# A nanobody at the surface of a plant peptidylprolyl isomerase

The target was a peptidylprolyl isomerase from Pentapetalae: MKVPMVTTESGLQYKDIKVGRGPSPPVGFQVAANYVAMVPSGQIFDSSLEKGRPYIFRVGADQVVKGLDEGILSMKVGGLRRLYVPGSLAFPKGLTSAPGRPRVAPNSPVVFDVSLEFIPGLESDDE

The starting binder was a nanobody, numbered sequentially rather than by an antibody scheme: QVQLVESGGGSVQAGGSLRLSCAASGYGFRIVWMAWFRQAPGKGDERVAVIYSYDGEINYADSVKGRFTISQDNAKNTVYLQMNSLKPEDTALYYCASLFISDSGRLYLNWGQGTQVTVSS

The two are predicted to dock like this:
Amino acid sequence: MKVPMVTTESGLQYKDIKVGRGPSPPVGFQVAANYVAMVPSGQIFDSSLEKGRPYIFRVGADQVVKGLDEGILSMKVGGLRRLYVPGSLAFPKGLTSAPGRPRVAPNSPVVFDVSLEFIPGLESDDE
Amino acid sequence: QVQLVESGGGSVQAGGSLRLSCAASGYGFRIVWMAWFRQAPGKGDERVAVIYSYDGEINYADSVKGRFTISQDNAKNTVYLQMNSLKPEDTALYYCASLFISDSGRLYLNWGQGTQVTVSS
């Protein structure tokens, strides 16, 4: 069964591989997320999974690329989403990746597989 | 939790064929995608092919398109890479990778150990 592609007004596209059951993050909250980030060739330029812990960042605080800031707001805790991020919402000036990882060219689109693990201070177990 | 085991590598003359297998073993998981990567001496990794298990989408590197075919046996959690019209530049260590999600909802990225493919002219 095909997972539908969603396109937002910003040009961000995504597929919901798994829809979570928990809350969505309010703007300004921290989230803990796992991700695998790839250039168009499929090479991985960054990943929280190889670091062994979720990445914690504050949503809407410009701590991540604009596409991820937007794309995580409509996720629910427990969800897994593939983000197809246009270059304007990713690294407009490019990214020099860690040694052994591919460079991200200026305005290159990128792909994130992102799981929203939890939102510190926001309970999802309420009935 | 999930182990990935490759097989099917070997030596072959240019123009030949090989079929690689990558079997995911374990329980309590769903595969999000499985991919074949290769690493030639002195070069970085190249993703050769990927199959996304949730919708069946497939992508190939331009260097192998039309010559290589990835396929999946859902019943065995195994993917195959059929490599036809092999060229010396296809010589590399081929390894599989999988992104999978456990029954508890945790995301994992696993890599196989690799299988050598050598193509002589």
């Amino acid at each position: 069964m095909k997972v539908p592609m969603v396109t937002t007004e910003s040009g961000l596209q995504y597929k919901d591989i798994k829809v979570g059951r928990g809350p969505s993050p309010p703007v300004g909250f921290q989230v803990a997320a796992n991700y695998v980030a790839m250039v168009p060739s499929g090479q991985i330029f960054d990943s929280s999974l190889e670091k062994g812990r979720p990445y914690i960042f504050r949503v809407g605080a410009d701590q991540v690329v604009k596409g991820l800031d937007e794309g995580i707001l409509s996720m629910k805790v427990g969800g897994l989403r593939r983000l197809y991020v246009p270059g304007s919402l990713a690294f407009p000036k490019g990214l020099t990746s860690a040694p052994g990882r591919p460079r991200v060219a200026p305005n290159s689109p990128v792909v994130f597989d992102v799981s929203l693990e939890f939102i510190p201070g926001l309970e999802s177990d309420d009935e | 939790q999930v182990q990935l085991v490759e097989s099917g590598g070997g030596s072959v003359q240019a123009g030949g064929s090989l079929r690689l297998s990558c079997a995911a073993s374990g329980y309590g998981f769903r595969i999000v995608w499985m991919a074949w990567f290769r690493q030639a001496p002195g070069k970085g990794d190249e993703r050769v092919a990927v199959i996304y298990s949730y919708d069946g989408e497939i992508n190939y590197a331009d260097s192998v398109k039309g010559r290589f075919t990835i396929s999946q046996d859902n019943a065995k959690n195994t993917v195959y890479l059929q490599m036809n019209s092999l060229k010396p530049e296809d010589t590399a260590l081929y390894y599989c990778a999988s992104l999978f999600i456990s029954d508890s909802g945790r995301l994992y990225l696993n890599w196989g150990q690799g299988t050598q493919v050598t193509v002589s002219s």

All structures and effects described here were computed by a predictive model, not measured, and real binding may differ.

## The CDR2 tyrosine beside target Ile17

The first design, p.Tyr54Phe, was predicted to bind about as well as the starting nanobody. In the binder's second complementarity-determining region (CDR2), Tyr54 rested against Ile17 on a target strand. Phenylalanine, the same ring without the hydroxyl, kept that contact and also reached target Val3. The added nonpolar contact brought no evident advantage, and the start remained the parent sequence, meaning the best so far and the basis for the next edit.

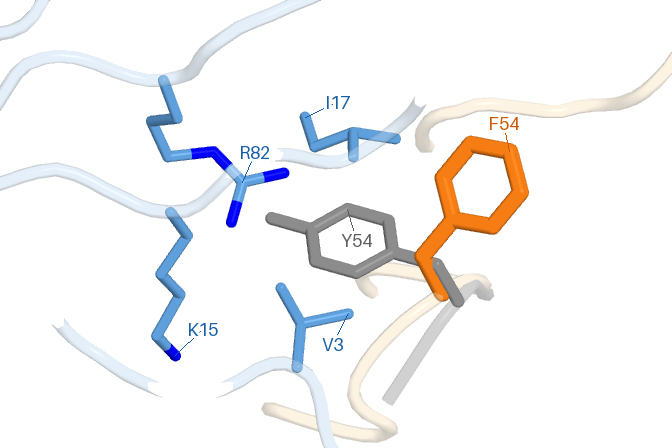
The p.Tyr54Phe edit, with the old side chain in gray, the new one in orange, and target Val3, Lys15, Ile17 and Arg82 in blue. Dashes in these pictures mark polar contacts in a single prediction; the text counts only contacts that most of the models share.

## The CDR3 leucine between helix and strand

With p.Leu107Phe, the nanobody was predicted to bind far more weakly. Binder Leu107 had lain against target Leu49, in a helix, and Leu80, in a strand. The phenyl ring kept Leu80 but left Leu49, meeting target Asn34, Tyr35, Asp113, Val114 and Ser115 instead. Elsewhere, binder Leu99 gained contact with target Val36, while framework Trp111 parted from target Ile44. The larger, more rigid side chain may have shifted the way CDR3 was seated, so that touching more residues did not mean fitting better. The edit was dropped.

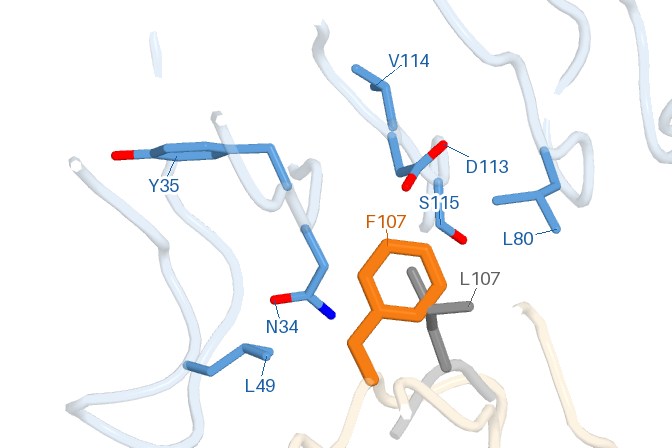
The p.Leu107Phe edit among target Asn34, Tyr35, Leu49, Leu80, Asp113, Val114 and Ser115.

## CDR2 and the rim of the interface

The CDR2 edit p.Glu57Phe was predicted to impair binding severely and was not kept. Binder Glu57 had formed a salt bridge with Lys15 on a target strand, whereas the edited nanobody could not be placed on the target with any certainty. Losing the negative charge, putting a bulky nonpolar ring beside a lysine, or both could have been responsible.

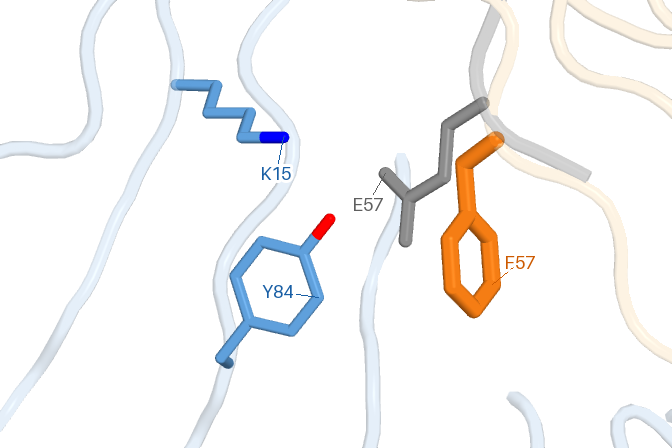
The p.Glu57Phe edit with target Lys15 and Tyr84.

A design carrying p.Gly56Asp + p.Ser104Arg was predicted to bind better and became the parent sequence. Neither binder position 56 in CDR2 nor 104 in CDR3 touched the target consistently, before or after the change. The contacts therefore did not explain the gain, and it could not be assigned to either edit alone.

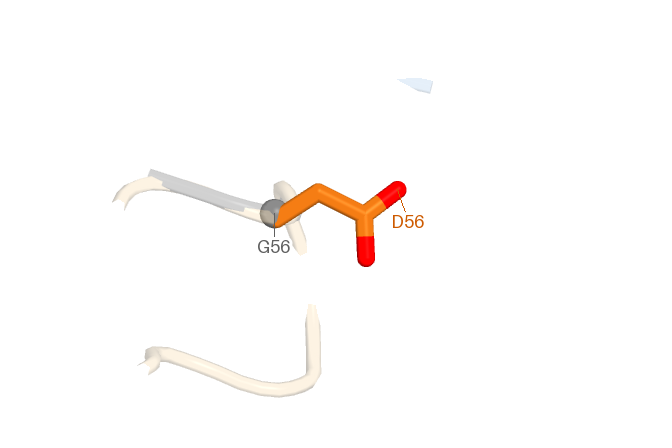
The p.Gly56Asp edit, with no target residue near enough to be drawn.

Repeated on this new background, p.Tyr54Phe left predicted binding essentially unchanged. Either ring lay against target Ile17, and binder Leu109 picked up a contact with target Glu50. The hydroxyl again seemed dispensable, but removing it offered nothing, so the parent sequence kept its tyrosine.

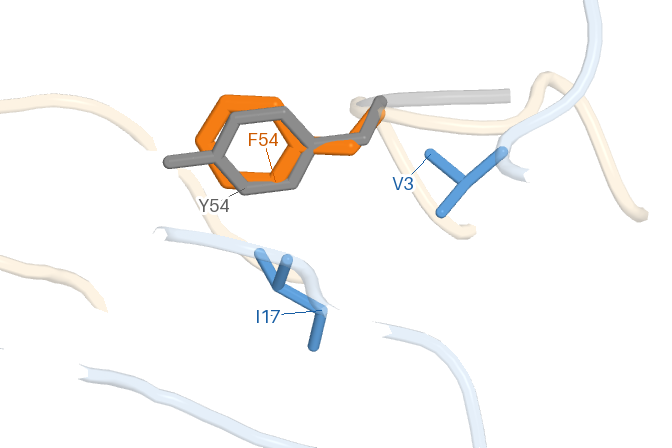
The p.Tyr54Phe edit beside target Val3 and Ile17.

## CDR1 and CDR3 along the target's strands and helix

Together, the CDR3 edits p.Leu99Ile + p.Gly105Arg were predicted to make binding much worse. Binder Leu99 had leaned on target Asp113, and Gly105 had only grazed target Lys18 and Glu117. After the edits, no reliable binding arrangement emerged. Arginine brings bulk and positive charge, perhaps unwelcome near Lys18, and allows fewer backbone shapes than glycine, but this design could not separate its effect from that of the isoleucine. Both edits were discarded.

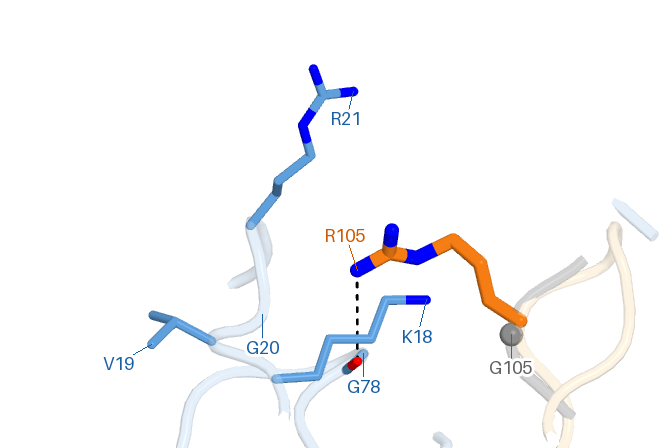
The p.Gly105Arg edit with target Lys18, Val19, Gly20, Arg21 and Gly78.

In CDR1, p.Trp33Leu gave a design predicted to bind far worse than the parent sequence. Binder Trp33 had made a hydrogen bond to Asp113 on a target strand, a natural pairing of an indole NH with a carboxylate. With leucine, the nanobody's position on the target became uncertain. Leucine lacks both the side-chain donor and the broad ring, and either loss may have mattered. Tryptophan was retained.

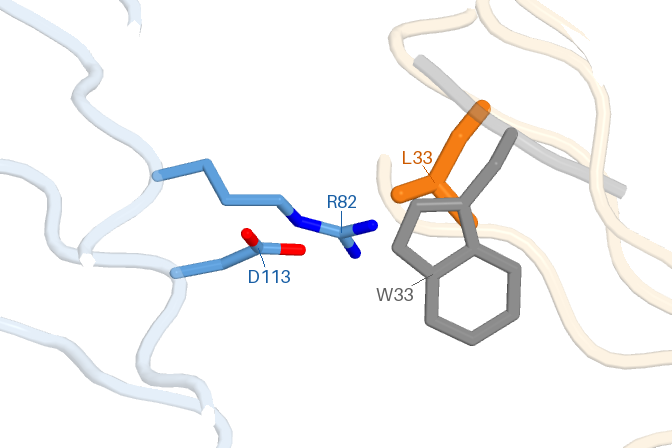
The p.Trp33Leu edit near target Arg82 and Asp113.

The CDR3 edit p.Leu109Asn was predicted to impair binding greatly. Binder Leu109 had met Leu49 of the target helix, and asparagine still touched the same residue. The likely difference was chemical: an amide pressed against a hydrocarbon gives up hydrogen bonds to water and receives none in return. The edit was rejected.

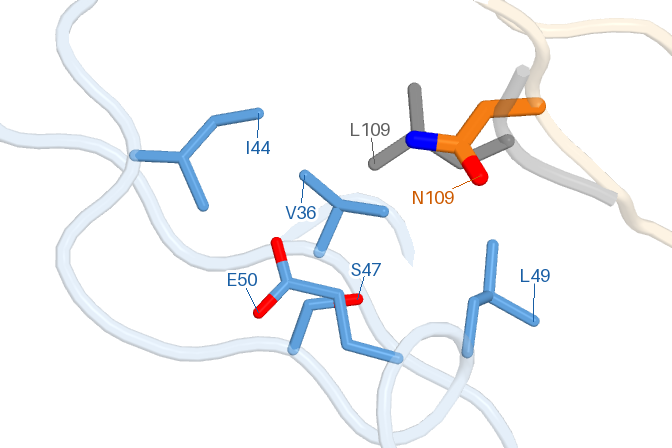
The p.Leu109Asn edit with target Val36, Ile44, Ser47, Leu49 and Glu50.

Carrying p.Leu99Ile alone, the nanobody was predicted to bind more weakly, and the parent sequence stood. Isoleucine preserved the contact with target Asp113 and added target Val36, while binder Leu109 reached target Glu50. These gains did not account for the decline, although branching close to the backbone may have suited this part of CDR3 poorly. The penalty was smaller than for p.Leu99Ile + p.Gly105Arg, suggesting that the arginine had done further harm in that pair.

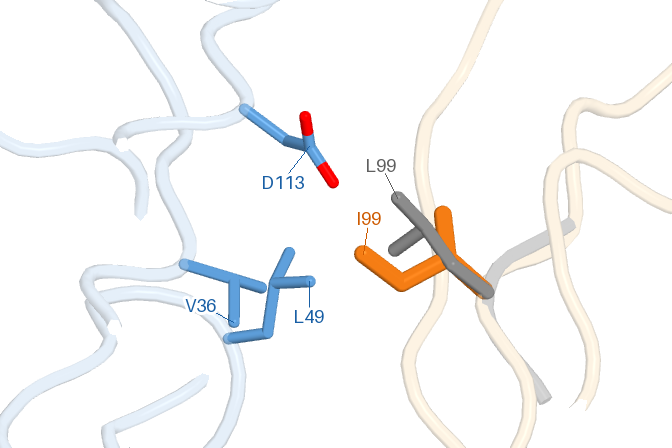
The p.Leu99Ile edit with target Val36, Leu49 and Asp113.

The combination p.Arg106Asn + p.Tyr108Asn was predicted neither to improve nor to impair binding appreciably, and was not carried forward. Binder Arg106 had made only glancing contact with target Glu117, which asparagine did not sustain. At binder position 108, tyrosine and asparagine alike merely brushed target Leu49. Asparagine was probably tolerated here, unlike at position 109, because these CDR3 side chains were so lightly engaged.

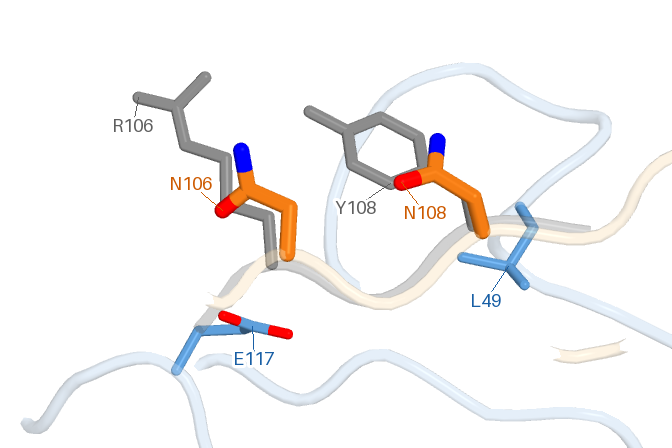
The p.Arg106Asn + p.Tyr108Asn edits with target Leu49 and Glu117.

After p.Phe100Glu, also in CDR3, the nanobody was predicted to bind more tightly. Neither side chain held a lasting contact with the target, but other loops gained some. Binder Arg30 formed a hydrogen bond to the backbone of target Ile17, and binder Tyr54 now touched target Val3 and hydrogen-bonded to target Arg82. The benefit thus appeared indirect, possibly through a small change in how the loops settled. This design became the parent sequence.

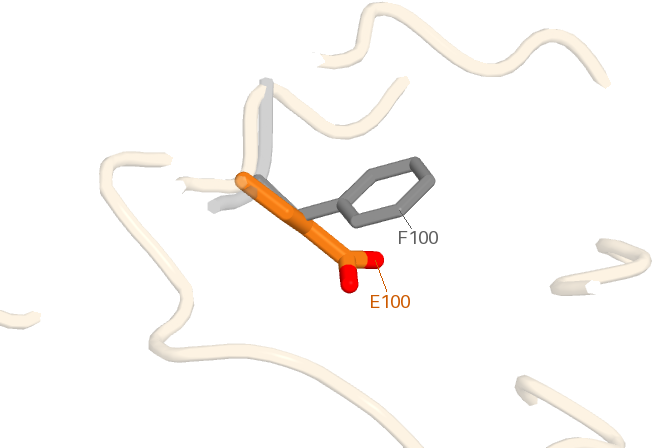
The p.Phe100Glu edit, with no target residue within drawing distance.

## CDR2 opposite target Arg82

The edit p.Tyr52Asp was predicted to improve binding and was taken into the parent sequence. Binder Tyr52 had rested against Arg82 on a target strand, and aspartate replaced that contact with a salt bridge to the same residue. A carboxylate matches the guanidinium group in both charge and hydrogen bonding, which plausibly outweighed the loss of the ring. It also added to an already acidic CDR2 facing the target's basic Lys2, Lys15 and Arg82.

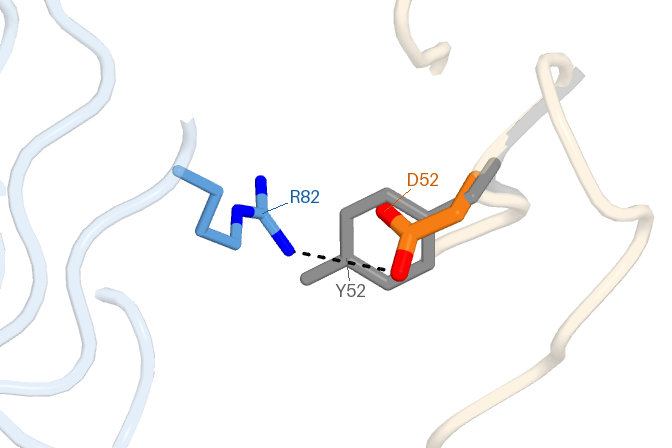
The p.Tyr52Asp edit opposite target Arg82.

## The nonpolar patch at target Ile44 and Leu49

The p.Leu109Phe design was predicted to bind worse and was set aside. Where binder Leu109 had touched target Leu49, phenylalanine touched both Leu49 and the target loop residue Ile44, so no lost contact explained the result. Taken with the asparagine variant, it suggested that this site was sensitive to shape as well as polarity: a larger nonpolar group cost less than a polar one, but neither matched leucine.

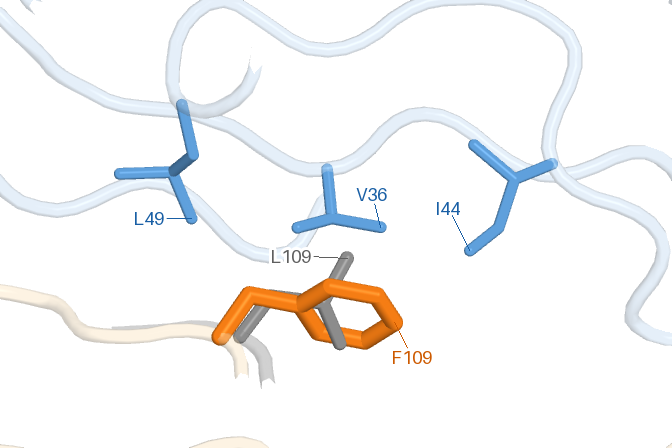
The p.Leu109Phe edit with target Val36, Ile44 and Leu49.

## CDR2 against the target's amino-terminal region

Predicted binding stayed about level with p.Tyr54Pro. In the parent sequence, binder Tyr54 contacted target Val3 and Ile17 and hydrogen-bonded to Arg82, whereas proline kept only Ile17. Binder Glu57 also lost its salt bridge with target Lys15, and binder Ile101 its contact with target Lys18. The contacts did not show why these losses cost so little, though proline may have compensated by stiffening the loop. The result also hinted that p.Glu57Phe had involved more than a broken salt bridge. The proline was not adopted.

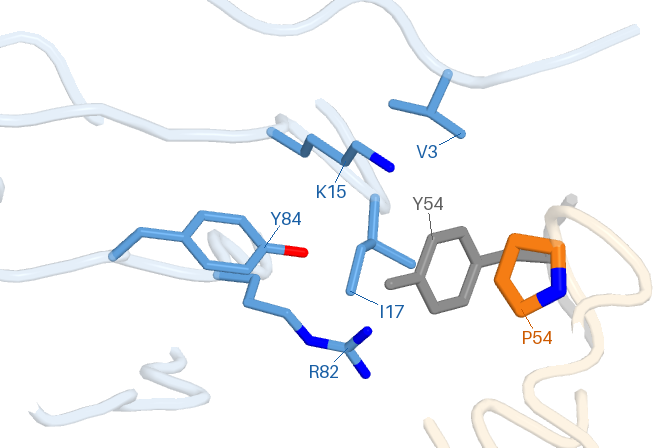
The p.Tyr54Pro edit among target Val3, Lys15, Ile17, Arg82 and Tyr84.

At the neighboring position, p.Asp55Tyr was predicted to impair binding. Binder Asp55 had touched target Lys2 and formed a salt bridge with Lys15. Tyrosine spread across target Val3, Lys15, Ile17 and Arg82 without any charge pairing. Binder Tyr54 lost its hold on target Val3 and Arg82, and binder Arg30 its hydrogen bond to the target Ile17 backbone, although framework Trp111 gained one to target Glu50. The ring probably crowded its neighbors as well as removing a useful charge. Aspartate stayed.

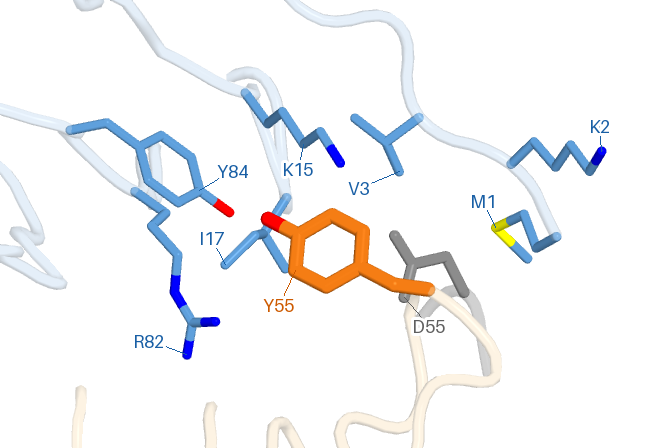
The p.Asp55Tyr edit with target residues including Lys2, Val3, Lys15, Ile17 and Arg82.

## CDR3 beside target Glu117

The p.Arg106His design was predicted to bind much like the parent sequence, which was kept. By this stage binder Arg106 formed a salt bridge with Glu117 on a target strand. Histidine offered that residue a hydrogen bond instead, and framework Trp111 gained one to target Glu50. As in the earlier asparagine design, a full positive charge seemed unnecessary at position 106.

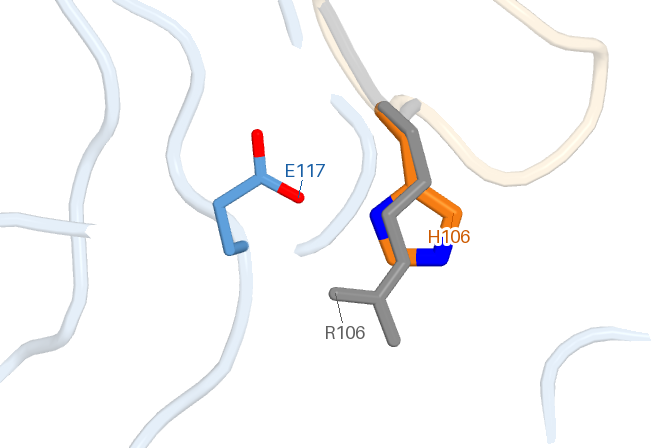
The p.Arg106His edit beside target Glu117.

With p.Tyr54Ser + p.Leu107Ile, the nanobody was predicted to bind more weakly, and neither edit was kept. In CDR2, serine retained the contact with target Ile17 and the hydrogen bond to Arg82 but lost Val3. In CDR3, isoleucine touched target Asn34, Leu49, Leu80 and Ser115, as Leu107 did by then, but lacked its backbone hydrogen bond to Glu117. The salt bridge from binder Glu57 to target Lys15 also disappeared. The earlier tolerance of position 54 made the isoleucine a reasonable suspect, but neither edit was tested alone.

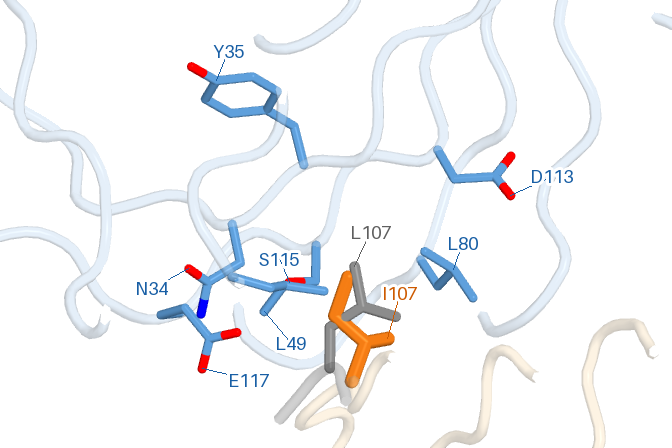
The p.Leu107Ile edit among target Asn34, Tyr35, Leu49, Leu80, Asp113, Ser115 and Glu117.

## The interface as a whole

The best design overall carried p.Tyr52Asp + p.Gly56Asp + p.Phe100Glu + p.Ser104Arg. It was predicted to bind far better than the starting nanobody, and its interface was modelled with confidence.

Its sequence was: QVQLVESGGGSVQAGGSLRLSCAASGYGFRIVWMAWFRQAPGKGDERVAVIDSYDDEINYADSVKGRFTISQDNAKNTVYLQMNSLKPEDTALYYCASLEISDRGRLYLNWGQGTQVTVSS

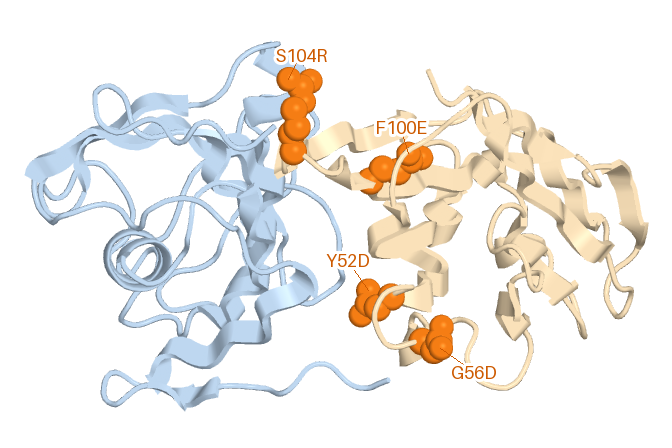
The whole final complex, with the target in pale blue, the binder in pale orange and the side chains that differ from the start as orange spheres.

The predictions favored an acidic CDR2 against the target's basic patch, with binder Asp52 paired with target Arg82, Asp55 with Lys15, and Glu57 with Lys2 and Lys15. They also favored binder Trp33 as a hydrogen-bond donor to target Asp113, and leucines at binder positions 99, 107 and 109, the last two against target Leu49. Binder Glu100 and the pair Asp56 and Arg104 were preferred despite having no stable target contact, while positions 54, 106 and 108 accepted some variation without gain.

The predictions disfavored aromatic rings in place of the binder's acids at 55 and 57 or its leucines at 107 and 109. Also to be avoided were leucine at 33, asparagine at 109 and isoleucine at 99, and, less certainly, arginine at 105 and isoleucine at 107. On this surface, matching charge and side-chain shape was a better guide to predicted binding than reaching more target residues.